# Fitting a nanobody to a DUF3892 protein

How does a binder grip a surface where greasy side chains lie beside charged ones? Covering nonpolar atoms releases ordered water, but covering a carboxylate is costly unless something replaces the hydrogen bonds that water supplied. This is the problem posed by the DUF3892 domain-containing protein of Paenibacillus xerothermodurans, whose site mixes both chemistries across strands, loops and helix. Every structure here is modeled, and every effect on binding is a prediction, not a measurement.

Target sequence: MGPHTVNPNKAIIRAVHYDNGAIGAVQFQNGAVADIAHAIGMAEAGMIEDVNTGRNREGQKTLRSYPDGDPSNNLSNLPRF

Starting nanobody: QVQLVESGGGLVQPGGSLRLSCAASGITISTNDVGWYRQAPGKQRELVARSFVSGFILYADSVKGRFTISRDNDKSTVYLQMNSLKPEDTAVYYCNIQDPRYVLPDEGASWGQGTQVTVSS

Predicted structure:
């Protein structure tokens, strides 16, 4: 990843699927669906717009909205599928 | 070249069962996410069930407890067992196989031609 890479293929999450109160899968702008484990890997590689990763209280990796104060890109505000 | 052929659709009465099959050629399904989608006339295509390489299995709320996705890697085949069928399950059902490494751009998706399921008395 370099400072000159403008990545038009960078993924945008447009919908989320919850499993037992936690995100289990995400849908991208092109309709493709990834489970949470793969989505976390993509986020760690810088492939998803407006997200980062963190850990929950059990120490498991989670996908998180980037903390920019803009509620419009919050994962919890996205449509559910 | 990857080809997916769905089969097992048909006309069934409410409460009946069907088993859909998706035979894949040109691909090893064990390293791919696999899924079933459906589209009723005048509606958008919707996800029904998806089995991820990670082992996570997703079902649409409308089919949970009634439908089961499975795969047989030796036969390169994905199945959808549909029990307790309702008229609202009437749709064309499509098989989808996706290499999870290539979700963007959409280079790793393959789709079948669809099989009609009609639930009617």
């Amino acid at each position: 990843m370099g400072p000159h890479t403008v990545n038009p293929n960078k993924a945008i999450i447009r919908a989320v699927h919850y499993d037992n109160g936690a995100i289990g899968a995400v849908q991208f702008q092109n309709g493709a669906v990834a489970d949470i484990a793969h989505a976390i890997g993509m986020a760690e590689a810088g492939m998803i717009e407006d997200v980062n990763t963190g850990r929950n209280r059990e120490g498991q990796k989670t996908l998180r909205s980037y903390p920019d104060g803009d509620p419009s890109n919050n994962l919890s505000n996205l449509p559910r599928f | 070249q990857v080809q997916l052929v769905e089969s097992g659709g048909g006309l069934v009465q409410p409460g009946g069962s069907l088993r859909l099959s998706c035979a894949a050629s040109g691909i090893t399904i064990s390293t791919n996410d696999v899924g079933w989608y459906r589209q009723a006339p005048g509606k958008q295509r919707e996800l029904v069930a998806r089995s991820f390489v990670s082992g996570f299995i997703l079902y649409a709320d409308s089919v949970k407890g009634r439908f089961t996705i499975s795969r047989d890697n030796d036969k390169s085949t994905v199945y959808l067992q549909m029990n307790s069928l309702k008229p609202e399950d009437t749709a064309v059902y499509y098989c989808n196989i996706q290499d999870p490494r290539y979700v963007l751009p959409d280079e790793g998706a393959s789709w079948g031609q669809g099989t009609q399921v009609t639930v009617s008395s």

Numbering runs sequentially along each chain, not by an antibody scheme. Target residues are labeled as such; all others belong to the nanobody.

The starting design meets the target in two regions. In CDR2, R50, F52, S54, F56 and L58 face the target's strands, and L58 joins framework L47 against target F81. In CDR3, P100 meets target H38, while V103 and L104 gather around target F28. Each mutant is made from the current lead, the best design so far, and compared with it.

## The CDR3 and CDR1 loops

Is L104G, in CDR3, a favorable swap for binding?

Result: No, it is predicted to be strongly unfavorable. L104 rests against target A11, F28 and N30. Glycine removes that side chain and loosens the backbone, and the mutant has no reliable docked position. Lost nonpolar packing is a likely cause, perhaps compounded by a floppier loop.

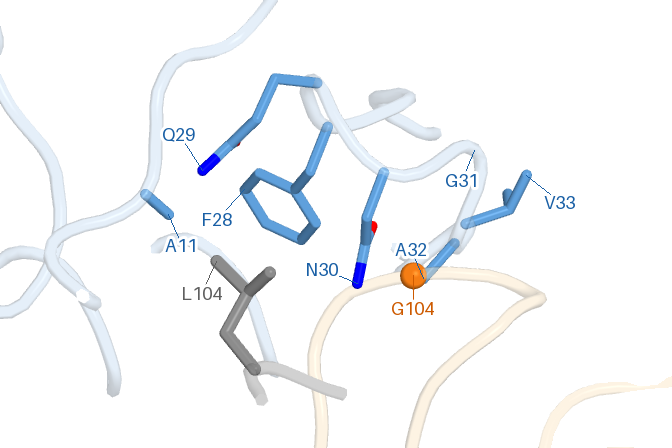
L104G laid onto the earlier pose, with the old side chain gray, the new residue orange and target residues, including A11, F28 and N30, blue. These views use one predicted model apiece and draw its polar contacts as dashes; only those that persist from model to model count as bonds in the text.

Does D33M, in CDR1, outperform the current lead?

Result: No, it underperforms badly in the prediction. D33 only grazes target V33, yet with methionine the model cannot place the nanobody with confidence. So small a contact does not explain the loss; the aspartate may help shape the binder's own loops.

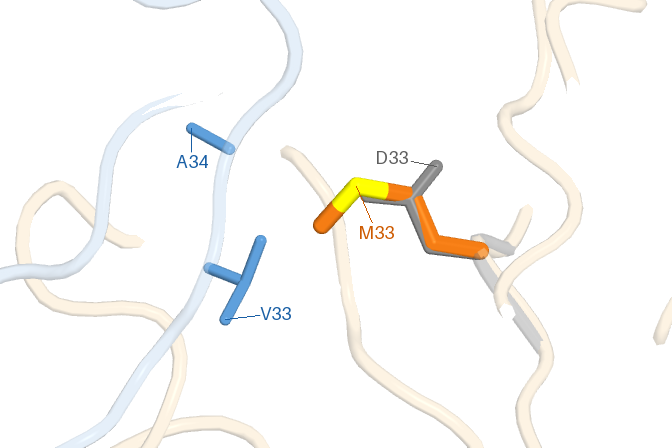
D33M laid onto the earlier pose, near target V33 and A34.

## The CDR2 face

Does F56Y give the target a stronger partner?

Result: Yes, a stronger one is predicted. F56 lies against target D19 and G24 but has no hydrogen-bond donor on its ring. Tyrosine keeps the ring and adds a hydroxyl: it hydrogen-bonds to target D19 and packs against target G24 and D35. Framework K64 also gains a salt bridge to target D19. Giving that carboxylate polar partners probably accounts for the gain, and this mutant becomes the current lead.

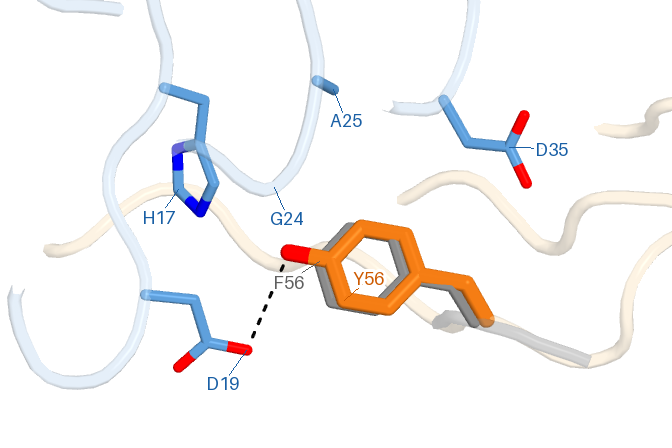
F56Y beside target D19, G24 and D35.

How does Y56K look for binding?

Result: Poor; predicted binding deteriorates sharply. Lysine might seem a natural match for target D19 and D35, but no dependable complex emerges. Both phenylalanine and tyrosine can lay a flat ring over target G24, which suggests that a flexible, charged chain cannot substitute for that shape.

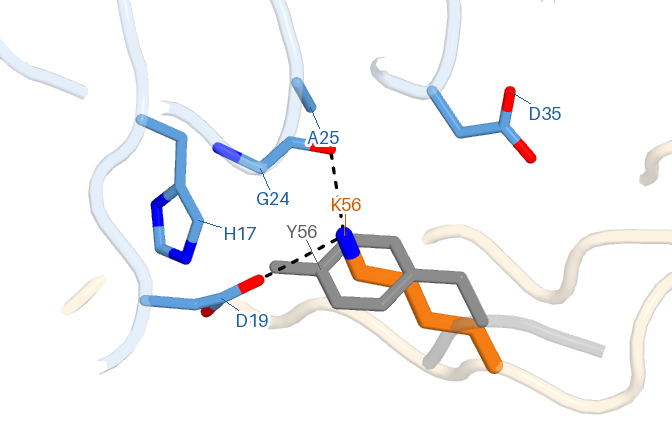
Y56K near target D19, G24 and D35.

Is F52L together with L104G a favorable change?

Result: No, the pair is computed to be highly unfavorable. In the current lead, F52 covers target V33, A34 and D35, while L104 touches target A11 and M42. Trimming both leaves the docking uncertain. L104G was already damaging in the starting design, so this mutant says little about F52L itself.

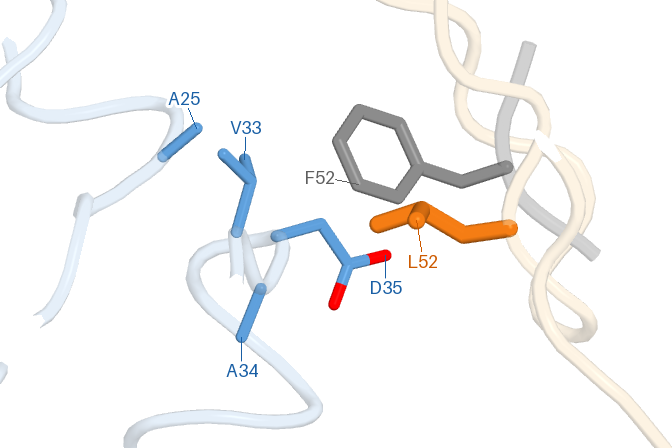
The F52L swap of this pair, by target V33, A34 and D35.

Does Y59F outperform the current lead?

Result: No, predicted performance is on par. Either ring merely brushes target H17, so the hydroxyl appears dispensable. A backbone hydrogen bond from L104 to target N30 appears elsewhere without bringing a clear advantage, and the current lead keeps Y59.

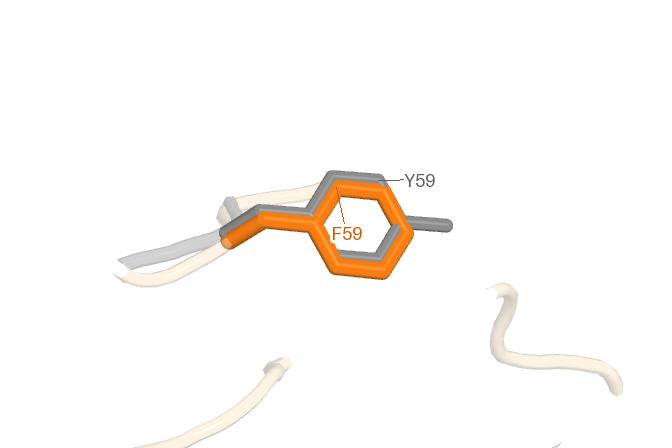
Y59F, with no target residue close enough to be drawn.

Does F52L alone make a stronger partner for the target?

Result: No, a far weaker one is expected. Even with L104 intact, the model finds no convincing arrangement. Leucine is hydrophobic too, but it probably cannot reproduce the broad, flat contact that phenylalanine makes along target V33, A34 and D35.

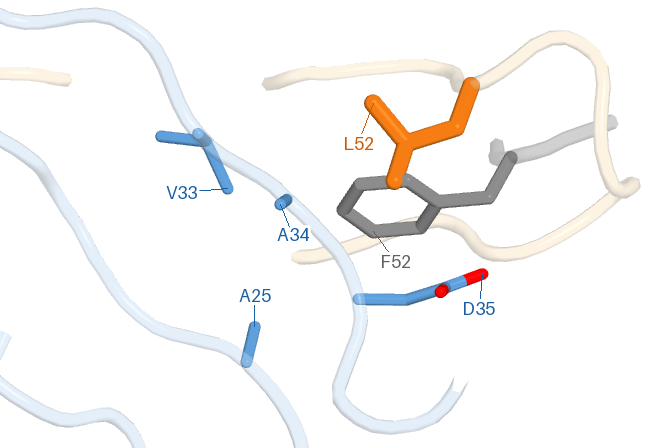
F52L beside target A25, V33, A34 and D35.

How does R50Q look for binding?

Result: Poor; modeled binding declines, though not drastically. R50 packs against target V33, whereas the shorter glutamine makes no lasting target contact. CDR3 picks up new interactions: Q98 hydrogen-bonds to the backbone of target V33, V103 touches target M47, and L104 touches target N9. However, Y56 and K64 lose their bonds to target D19, and V103 leaves target F28. Arginine's reach may help keep both regions seated.

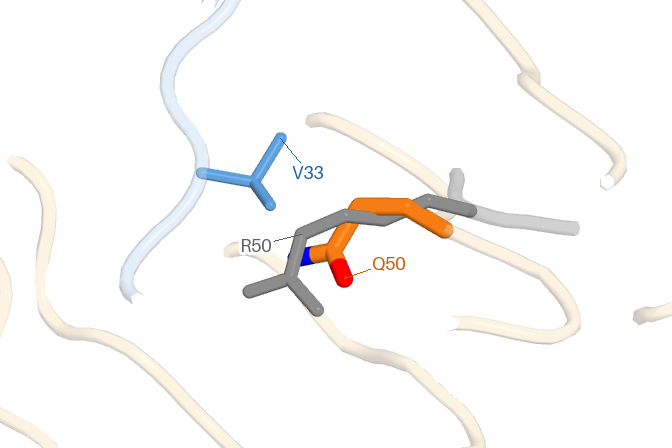
R50Q next to target V33.

## The strand face and the patch around target F28

Is L104R a favorable swap?

Result: No, the prediction is markedly unfavorable. Leucine's packing on target A11 and M42 disappears, arginine finds no steady partner, and the nanobody shifts. V103 loses target F28, and Y56 and K64 lose their bonds to target D19. Taken with the glycine mutant, this suggests that position 104 needs nonpolar bulk: a large but charged side chain does not serve.

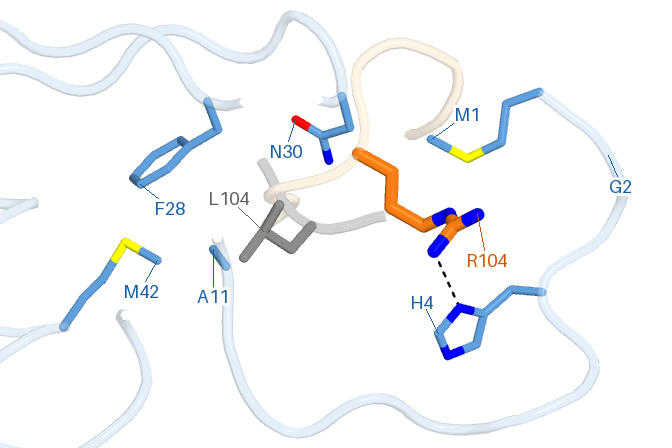
L104R with nearby target residues including A11, F28, N30 and M42.

Does F52I combined with P100L outperform the current lead?

Result: No, it is predicted to fall far short. F52 loses the ring that covers target V33 through D35, and P100, only lightly touching target H38 in the current lead, loses the ring that restrains its backbone. No trustworthy pose remains. The outcome is consistent with F52L, but neither swap is tested separately.

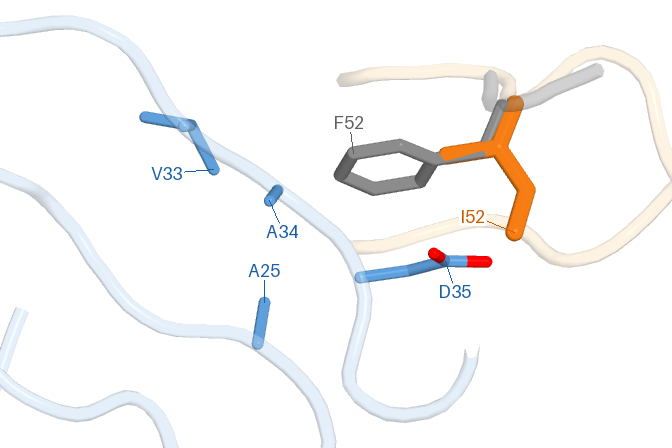
F52I from this pair, laid onto the earlier pose by target V33, A34 and D35.

Do S54K and V103T together give the target a stronger partner?

Result: No, a much weaker one in the model, with no settled binding mode. S54 hydrogen-bonds to target D35, and lysine may be too long to take its place. V103 packs against target F28, A32 and M42 and makes a backbone hydrogen bond to target N30. Threonine has nearly valine's shape but brings a hydroxyl to those nonpolar neighbors. Either swap, or both, could be responsible.

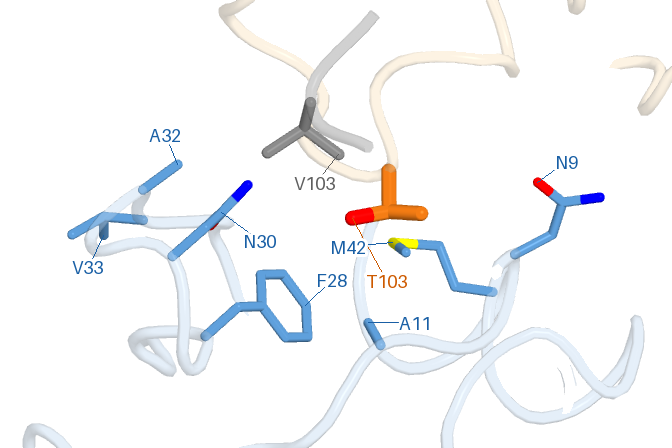
The V103T swap of this pair, among target F28, N30, A32 and M42.

How does L58I, in CDR2, look for binding?

Result: Poor; predicted binding drops, though it does not collapse. Isoleucine touches target H17 and F81 just as leucine does, and F52 gains contact with target A25, but the salt bridge from K64 to target D19 is lost. Moving the branch closer to the backbone may alter how this strand sits against the target.

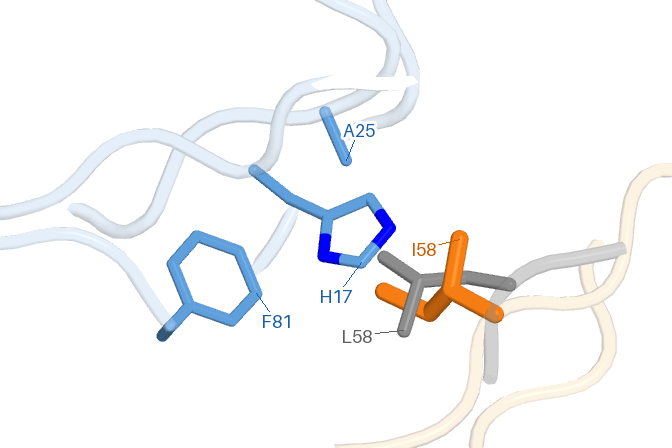
L58I near target H17, A25 and F81.

Is L58K with V103T a favorable change?

Result: No, it is expected to be severely unfavorable. Lysine brings charge to the position that packs on target H17 and F81, while threonine adds polarity where valine meets target F28, A32 and M42. The complex is no longer modeled with confidence. Both mutants containing V103T fare badly, but each carries another swap, so threonine's share is unknown.

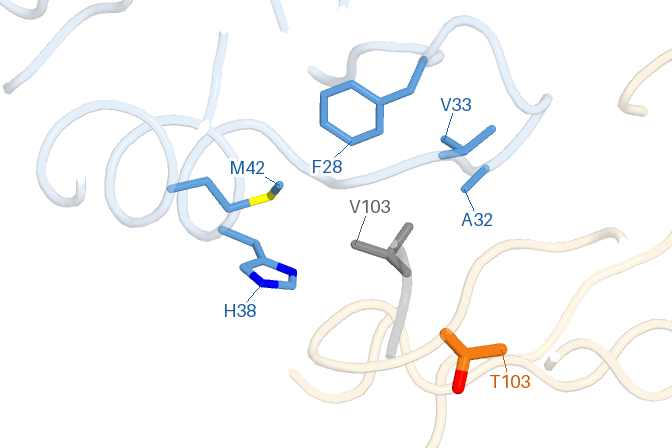
V103T from this pair, laid onto the earlier pose by target F28, A32 and M42.

Does F52Y with Y59L outperform the current lead?

Result: No, computed performance is far lower, and the placement becomes unreliable. F52Y adds a hydroxyl to the ring lying on target V33, A34 and D35. Y59L removes a ring that scarcely reaches target H17 but may support the nanobody's own structure. This mutant cannot separate the two effects.

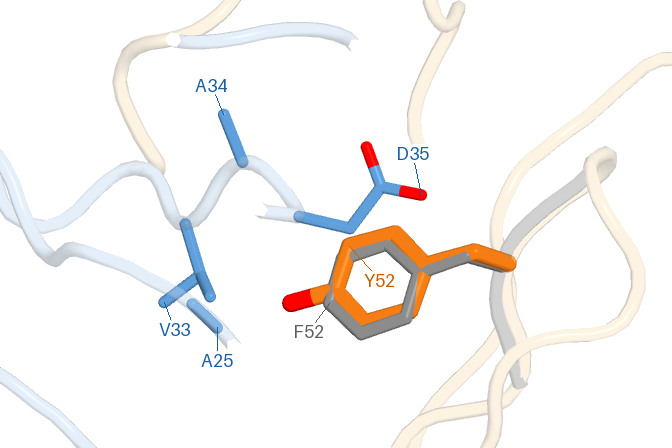
F52Y from this pair, laid onto the earlier pose near target V33, A34 and D35.

Does F52L paired with D106N make a stronger partner?

Result: No, a far weaker one is predicted, without a well-defined complex. D106, in CDR3, leans on target N30, and asparagine keeps its size while removing its charge. F52L is enough to cause a large loss by itself, so all we learn about D106N is that it does not compensate.

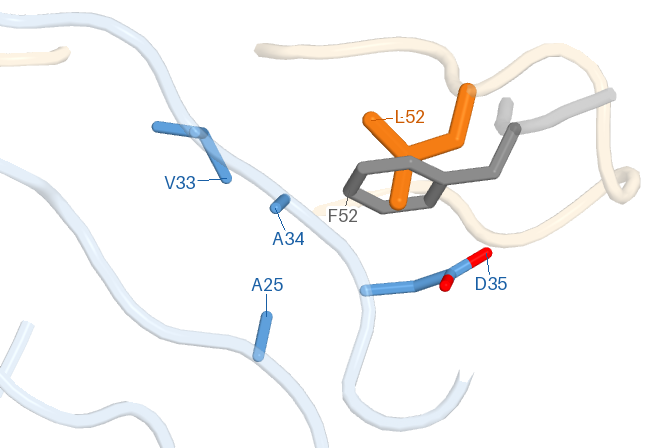
The F52L swap of this pair, alongside target A25, V33, A34 and D35.

## The loop margins and the CDR2 contacts

How does D33P with Y59F look for binding?

Result: Poor; predicted binding falls steeply, and no clear docking survives. D33 and Y59 only skim target V33 and H17, respectively, so direct contacts explain little. Y59F alone is neutral, which casts suspicion on the proline, although it is never tested alone. Since methionine also fares badly here, D33 may have a structural role.

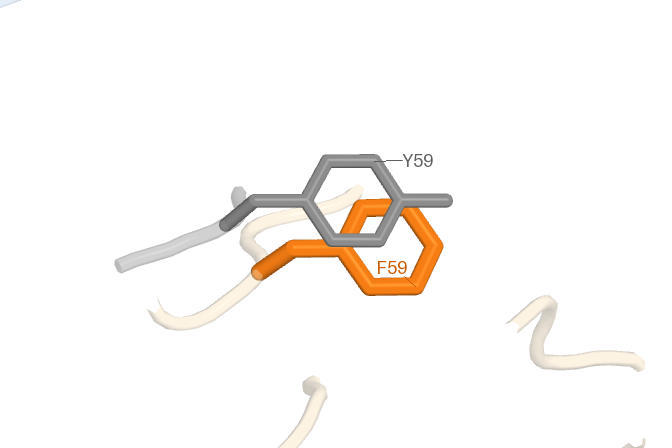
The Y59F swap of this pair, with no target residue near enough to show.

Is V34M together with P105L a favorable change?

Result: Yes, it is predicted to be favorable. In CDR1, neither V34 nor M34 holds a steady target contact. In CDR3, L105 skirts target N30 as lightly as P105 does. The visible difference is next door, where L104 now packs against target F28. Removing proline might let the loop settle, or methionine might adjust the nanobody's internal packing; neither can be credited alone. Both swaps carry forward into the current lead.

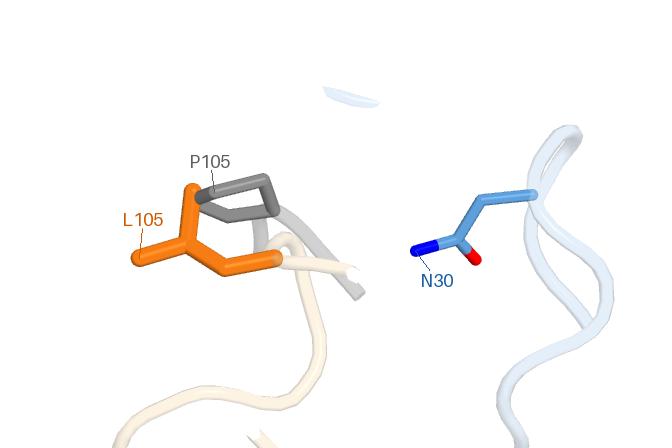
The P105L swap of this pair, near target N30.

Does F52Y alone outperform the current lead?

Result: No, it underperforms by a wide margin in the prediction. Adding just a hydroxyl to the ring on target V33, A34 and D35 leaves no credible pose. Unlike position 56, this site may lack the room or a suitable partner for it. With the leucine result, this suggests a need for a ring that is both flat and wholly nonpolar.

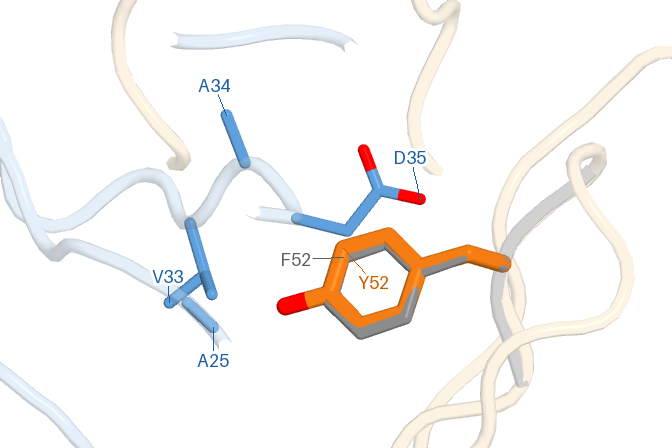
F52Y beside target A25, V33, A34 and D35.

Does L58H give the target a stronger partner?

Result: No, a much weaker one is computed. Histidine still meets target H17 and F81, and Y56 gains packing on target D19, but V103 loses target F28. These changes only partly explain so large a drop. Isoleucine and histidine both reach the same neighbors as leucine, so its particular shape and nonpolar character probably matter more than contact alone.

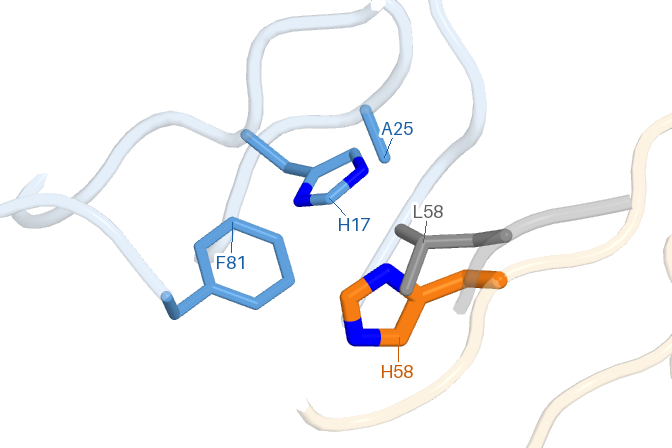
L58H near target H17, A25 and F81.

## The whole interface

The best design carries F56Y, V34M and P105L. It is predicted to bind far better than the starting nanobody, and its interface is modeled with confidence.

Final nanobody: QVQLVESGGGLVQPGGSLRLSCAASGITISTNDMGWYRQAPGKQRELVARSFVSGYILYADSVKGRFTISRDNDKSTVYLQMNSLKPEDTAVYYCNIQDPRYVLLDEGASWGQGTQVTVSS

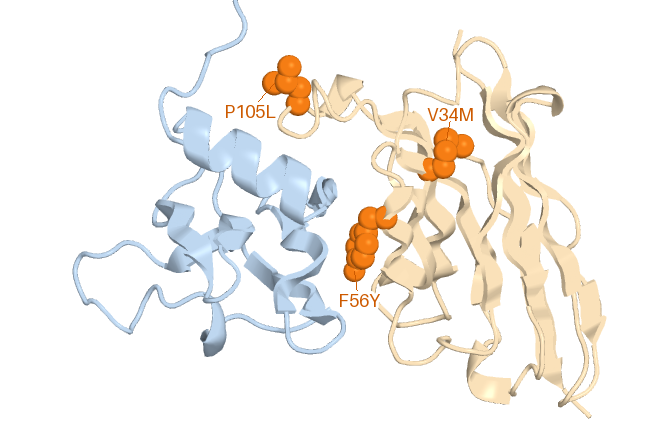
The final complex, with the target pale blue, the binder pale orange and the side chains that differ from the start as orange spheres.

On the target's strands, the predictions favor phenylalanine at 52 over target V33 through D35, arginine at 50 against target V33, and leucine at 58 against target H17 and F81. The acidic residues take polar partners: tyrosine at 56 and K64 for target D19, and S54 for target D35.

Around target F28 and M42, the predictions favor nonpolar packing from V103 and L104, accompanied by backbone hydrogen bonds from P100 to target H38 and from V103 to target N30. The evidence for L104 is direct, whereas S54, P100 and V103 are changed only in pairs. M34 and L105 are likewise supported only together.

The models argue against glycine or arginine at 104, lysine at 56, glutamine at 50 and replacing D33, however slight its contact. They also warn against assuming that a similar side chain will do: leucine or tyrosine at 52 and isoleucine or histidine at 58 all lower predicted binding. What this target appears to want is closely fitted nonpolar packing, with polar groups placed where its aspartates can use them.